Swapping side chains on a minibinder for an AsnC/Lrp protein

A tyrosine stands among the leucines, valines and alanines of a beta-strand surface, bordered by more polar loops. This site belongs to our target, a transcription regulator AsnC/Lrp ligand binding domain-containing protein from the Asgard group.

The target sequence, possibly a single domain, is: MTEKVLAYILMDLELGKTDDVVEALRKIDEATAVAVTTGSYDVVVLLETANLEELYEITVQKIHKIPGIKETQTAVVEKMMRVR

The starting minibinder, 93 residues long, is: SREARELGDEAFEVGAQALAAAKGRESDSELEVRVEMSERIARRLLELLSELESDDVSVSRDGGTLILRFRASAAREIMNYAAYLAWSLLRAQ

Predicted complex (target, then binder):
């Protein structure tokens, strides 16, 4: 089995949609954690997927279909992320 | 375990708040993020986040408040480390 992909998606939401979006995100099996933020983004979700193709599919088929999301940015986490 | 889940969730929260605070700021801006949690979790998370300590990043706590001070340029490194830490904690060995 090849190594998994770890990524996070930064989200800007329509006003008043945070609770609904968070609820929807928590139903996604690959969504490992969800944080509600202040500042430039409203929500960040942590995803673990089998590969980059699955990351794209989940983004398009599940996340982008959630009502209330204005904009997203995706960052893939490098597997060697230790600070030494 | 329940503790590992809470640690993972709080680690991710810390990273996410740091990244959100830094967006649009100049790279040498000094920023502070405070995240509330139980004192037990704050103490354990501080130990795990100590790997981030550098000239540009300091981590401390006041009871259950985890305090992260950092130059804006460090926010991505903080977020990436926090995401990795959260993932490792949440998948539980």
């Amino acid at each position: 089995m090849t190594e998994k992909v770890l990524a996070y998606i930064l989200m800007d939401l329509e006003l008043g949609k945070t609770d609904d979006v968070v609820e929807a995100l928590r139903k996604i099996d690959e969504a490992t954690a969800v944080a509600v933020t202040t500042g430039s983004y409203d929500v960040v979700v942590l995803l673990e997927t089998a590969n980059l193709e699955e990351l794209y599919e989940i983004t398009v088929q599940k996340i982008h279909k959630i009502p209330g999301i204005k904009e997203t940015q995706t960052a893939v986490v490098e597997k060697m992320m230790r600070v030494r | 375990s329940r503790e590992a889940r809470e640690l993972g969730d709080e680690a991710f929260e810390v990273g996410a708040q740091a990244l959100a605070a830094a967006k649009g700021r100049e790279s040498d801006s000094e920023l502070e993020v405070r995240v509330e949690m139980s004192e037990r979790i704050a103490r354990r998370l501080l130990e795990l986040l100590s790997e981030l300590e550098s000239d540009d990043v300091s981590v401390s706590r006041d009871g259950g408040t985890l305090i992260l001070r950092f130059r804006a340029s460090a926010a991505r490194e903080i977020m990436n480390y926090a995401a990795y830490l959260a993932w490792s904690l949440l998948r539980a060995q």

The binder faces that tyrosine, target Tyr8, and its surroundings with helices 1 and 3. Each round makes one or more swaps in the current lead, the best binder so far. All structures and outcomes here are computed, and none is confirmed by experiment.

The first round combines p.Lys23Arg and p.Tyr84Ile. Binder Lys23, in a loop, lies against target Ser40 and Tyr41 and hydrogen-bonds to Ser40 through its backbone, while Tyr84 in helix 3 rests on target Met81. Once both swaps are made, the predicted interaction is strengthened, and this becomes the current lead. Arg23 adds a salt bridge to target Asp12, and Ile84 meets target Val77. Either the charge pair or the nonpolar fit could be responsible.

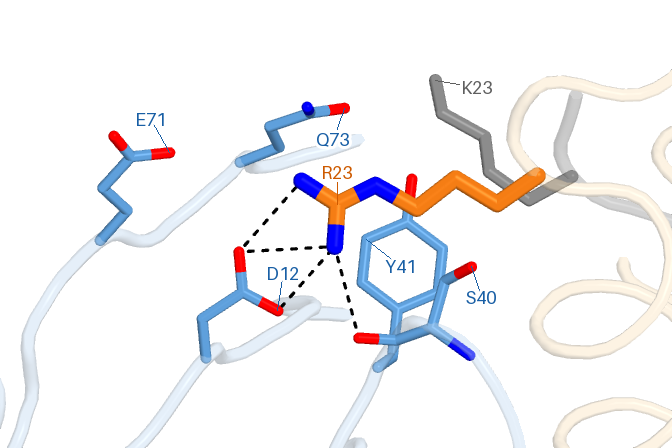
The p.Lys23Arg swap, old side chain gray and new one orange, with target residues including Asp12, Ser40 and Tyr41 in blue. The close-ups each come from a single predicted structure, whose polar contacts are dashed; the text goes by what most predictions agree on, which may be fewer bonds.

Next, p.Glu77Lys reverses a charge in helix 3, where Glu77 has no lasting target contact in the current lead. Carrying it, the modelled complex appears about as stable as before, so the swap is not kept. Lys77 finds no partner either, which probably explains the indifference.

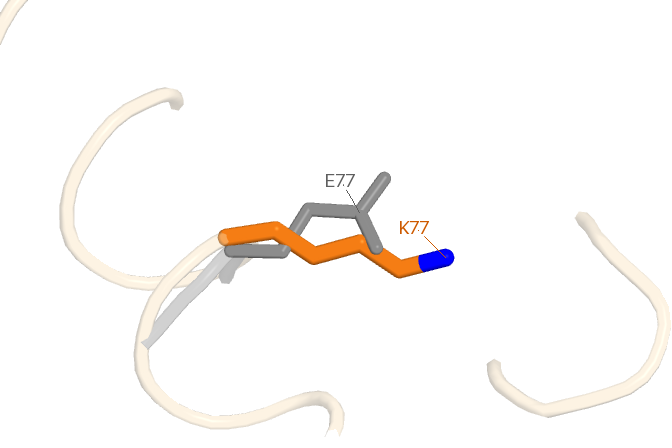
The p.Glu77Lys swap, with no target residue near enough to draw.

In helix 1, p.Gln17Glu and p.Leu19Arg come together. Binder Gln17 hydrogen-bonds to target Val36 and Thr38 and lies on Thr37, while binder Leu19 covers target Tyr8 and Leu10. With the current lead as the baseline, the pair sharply lowers predicted affinity and is dropped. The variant cannot be placed reliably on the target, so its contacts are unknown. Burying new charges is a plausible cost, but neither swap can be singled out.

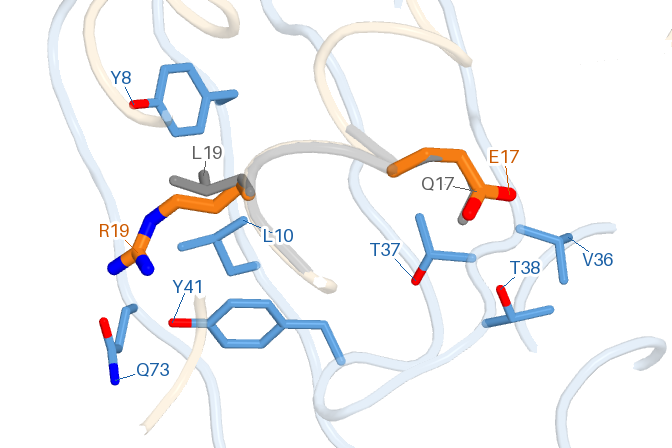
The p.Gln17Glu and p.Leu19Arg swaps overlaid on the earlier pose, with target Tyr8, Leu10, Val36, Thr37 and Thr38.

Also in helix 1, p.Glu13Lys replaces a glutamate that only grazes target Ala35 and Val36. The variant shows better predicted binding and becomes the current lead. Lys13 grazes the same residues, and binder Gln17 even loses its hydrogen bond to target Val36, so the contacts do not explain the gain.

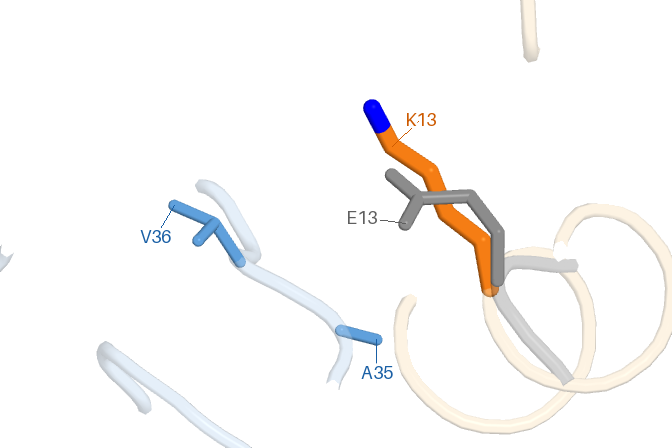
The p.Glu13Lys swap beside target Ala35 and Val36.

The swap p.Ala86His enlarges a helix 3 residue that just reaches target Leu46. Once it is made, the predicted interaction is undermined, and Ala86 stays. His86 presses on target Thr32, Ala33 and Leu46, while binder Leu90 loses touch with Thr32. The polar ring may crowd a space better suited to alanine.

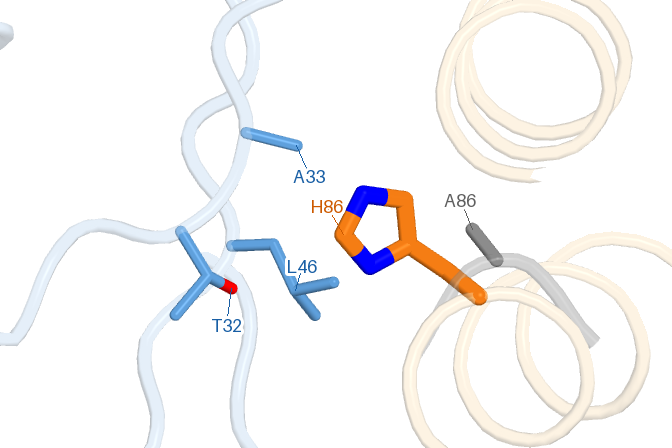
The p.Ala86His swap with target Thr32, Ala33 and Leu46.

Nearby, p.Ser88Asp changes a serine with no regular partner on the target. Carrying it, the computed complex appears about as stable as the current lead, which is retained. Asp88 is equally unengaged, so its charge probably stays in water.

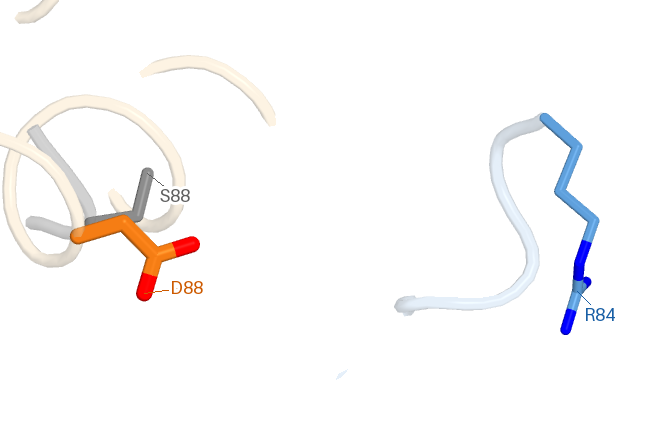
The p.Ser88Asp swap with target Arg84.

The next round pairs p.Met79Ser with p.Trp87Asn in helix 3. Binder Met79 leans on target Tyr8, while binder Trp87 lies against target Leu6 and Glu48 and hydrogen-bonds to the latter. Relative to the current lead, the pair greatly lowers expected affinity and is discarded. Ser79 and Asn87 keep those partners, but binder Leu90 leaves target Thr32. Small polar side chains likely bury too little surface, though the loss cannot be divided between the swaps.

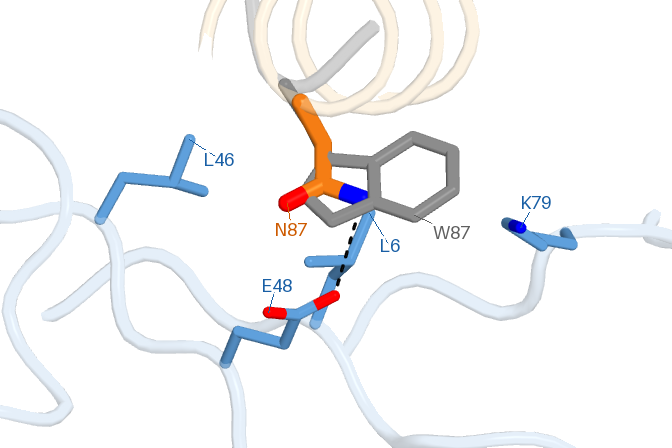
The p.Trp87Asn swap with target Leu6, Leu46, Glu48 and Lys79.

With p.Asn80Asp, an acid replaces a helix 3 amide that hydrogen-bonds to target Tyr8. The variant shows essentially unchanged predicted binding and is not carried forward. Asp80 keeps the bond and touches target Val77. Both side chains can accept a hydrogen bond, which may make them interchangeable here.

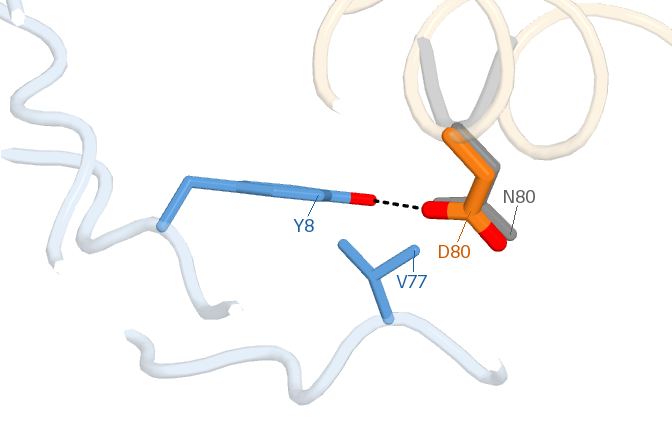
The p.Asn80Asp swap beside target Tyr8 and Val77.

Back in helix 1, p.Phe12Leu replaces a ring that spreads over target Tyr8, Ala33 to Ala35 and Val44 to Leu46. Once the swap is made, the modelled interaction is weakened, so Phe12 remains. Leu12 reaches only target Leu46, and binder Gln17 and Leu19 lose contacts too. Leucine is also hydrophobic, but this patch seems to prefer a broad, flat ring.

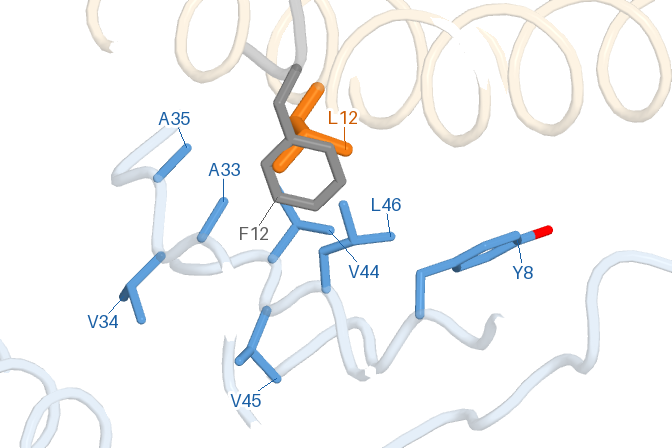
The p.Phe12Leu swap with target Tyr8, Ala33 to Ala35 and Val44 to Leu46.

Then come p.Ile84Ser and p.Trp87Arg, replacing the binder's isoleucine on target Val77 and its tryptophan on target Leu6 and Glu48. Carrying both, the predicted complex appears far less stable than the current lead, and neither is kept. Ser84 hydrogen-bonds to the backbone of target Met81, and Arg87 forms a salt bridge with target Glu48. These polar links presumably fail to repay the nonpolar packing the pair gives up.

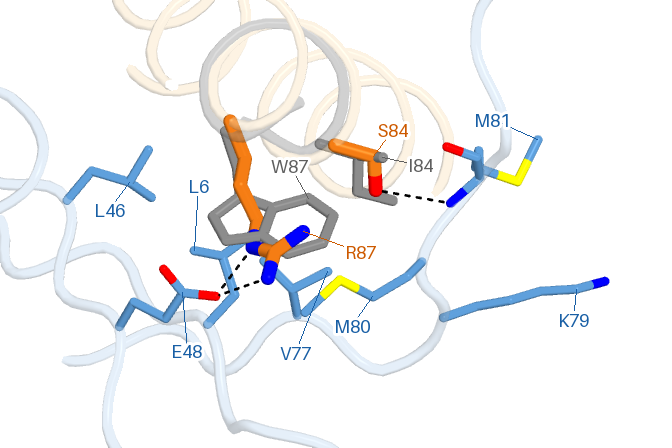
The p.Ile84Ser and p.Trp87Arg swaps with target Leu6, Glu48, Val77, Met80 and Met81.

The swap p.Gln17Arg alters the helix 1 glutamine that now rests on target Thr37 and hydrogen-bonds to Thr38. Against the current lead, it lowers predicted affinity and is set aside. Arg17 still touches target Thr37 but bonds to the Val36 backbone in place of Thr38. Glutamine's compact amide, both donor and acceptor, may match this stretch better.

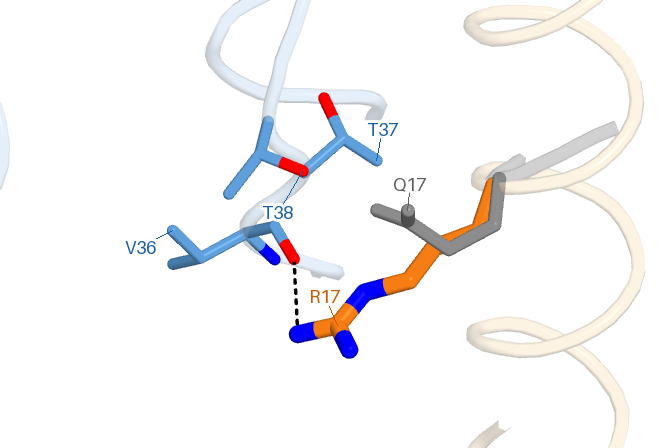
The p.Gln17Arg swap with target Val36, Thr37 and Thr38.

At the same position, p.Gln17Tyr puts a ring where glutamine meets target Thr37 and Thr38. This variant shows much poorer computed binding, and Gln17 again stays. Tyr17 lies on target Thr37 without any hydrogen bond to the target, supporting the idea that bulk cannot replace well-placed polar groups here.

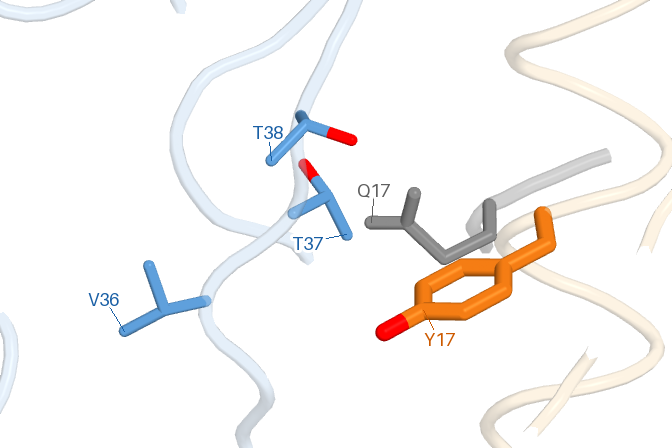
The p.Gln17Tyr swap with target Val36, Thr37 and Thr38.

In helix 3, p.Arg91Lys changes an arginine that sits near the similarly charged target Lys4. Once it is made, the predicted interaction is roughly preserved, and the current lead stands. Lys91 forms a salt bridge with target Glu48, but such pairs often yield little where water competes for both charges, as it may here.

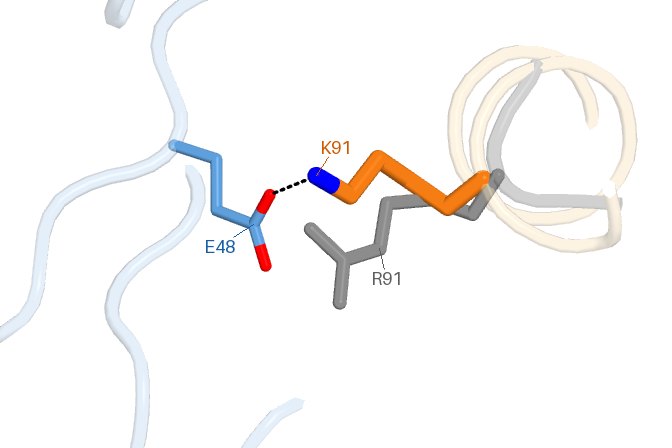
The p.Arg91Lys swap with target Glu48.

The swap p.Arg76Pro affects a helix 3 arginine that only brushes target Tyr8 and Ala75. Carrying it, the modelled complex appears about as stable as the current lead, so Arg76 is retained. Pro76 makes no persistent target contact. Proline often disrupts helices, but may be tolerated this early in one.

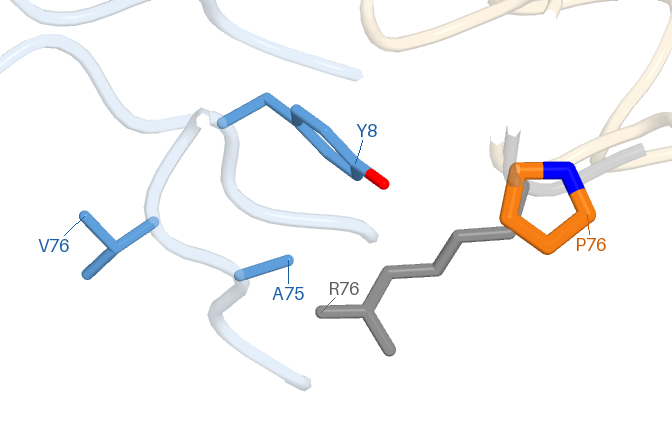
The p.Arg76Pro swap with target Tyr8, Ala75 and Val76.

In helix 1, p.Ala20Val enlarges an alanine that touches target Tyr41 and hydrogen-bonds through its backbone to target Ser40. With the current lead as the baseline, it raises predicted affinity and is carried forward. Val20 nestles against target Thr37, Gly39 and Tyr41. Binder Arg23 trades its links to target Asp12 and Ser40 for hydrogen bonds to Tyr41 and Gln73. Valine probably fills spare room beside the target's loop.

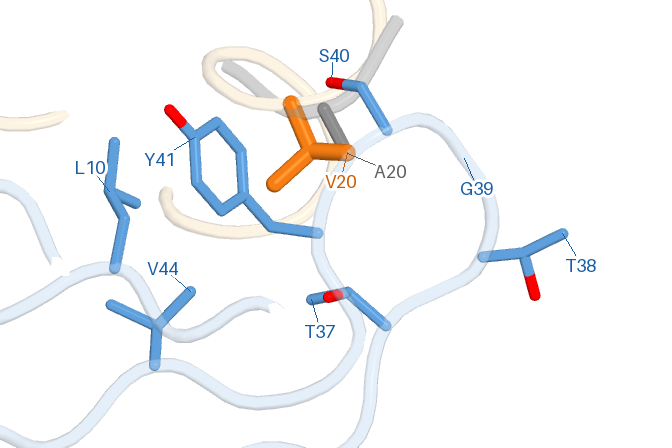
The p.Ala20Val swap with target residues including Thr37, Gly39, Ser40 and Tyr41.

With p.Met79His, the binder's methionine on target Tyr8 is changed by itself. The variant shows far poorer predicted binding and is dropped. His79 touches target Tyr8, Ala75 and Val77 and hydrogen-bonds to the Ala75 backbone, while binder Gln17 and Val20 lose some packing. A polar residue may suit this spot less than flexible, oily methionine, despite the added contacts.

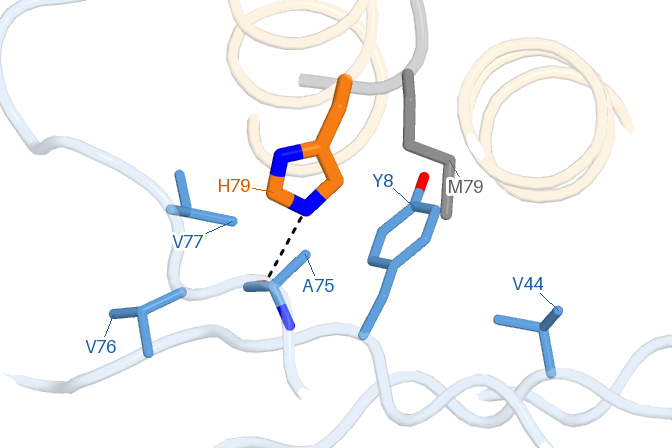
The p.Met79His swap with target Tyr8, Val44 and Ala75 to Val77.

Another round joins p.Phe12Ile and p.Trp87Lys. Binder Phe12 covers target Ala33 to Ala35 and Val44 to Leu46, and binder Trp87 meets target Leu6 and Glu48. Once both swaps are made, the predicted interaction is severely undermined, and the current lead stays. Ile12 reaches the same patch and Lys87 forms a salt bridge with target Glu48, but binder Gln17 loses its hold on target Thr37 and Thr38. Losing the aromatic surfaces is a likely cause, with each swap's share unknown.

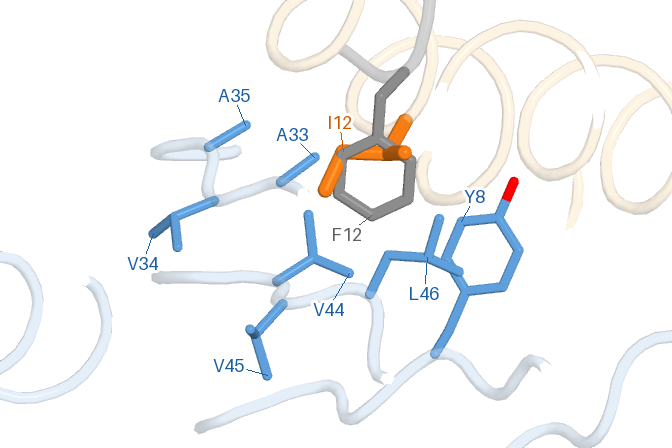
The p.Phe12Ile swap with target Tyr8, Ala33 to Ala35 and Val44 to Leu46.

The best design overall carries p.Glu13Lys, p.Ala20Val, p.Lys23Arg and p.Tyr84Ile. It is predicted to bind far better than the start, with a confidently modelled interface.

Its sequence is: SREARELGDEAFKVGAQALVAARGRESDSELEVRVEMSERIARRLLELLSELESDDVSVSRDGGTLILRFRASAAREIMNYAAILAWSLLRAQ

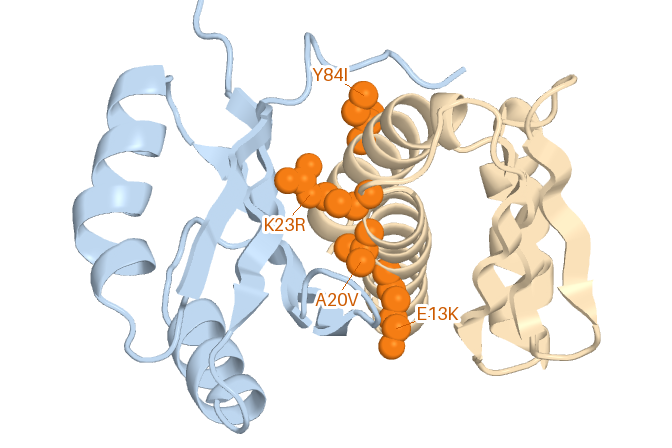
The whole final complex, target pale blue and binder pale orange, with side chains that differ from the start as orange spheres.

For this target, the predictions favor broad nonpolar coverage of the strands, bordered by well-placed hydrogen bonds. In binder helix 1, that means an aromatic ring at position 12, glutamine at 17 for target Thr38, and valine at 20 beside target Tyr41. In helix 3, they favor methionine at 79 against target Tyr8 and a small residue at 86. Binder Leu19, Arg23, Ile84 and Trp87 also belong to the favored interface, although their evidence comes only from paired swaps, and Lys13 is favored for reasons the contacts leave open.

Binder positions 76, 77, 80, 88 and 91 tolerate the swaps tried. The predictions argue against shrinking the aromatic side chains, putting arginine or tyrosine at 17, and replacing nonpolar interface residues with polar or charged ones, even when a new hydrogen bond or salt bridge appears in return.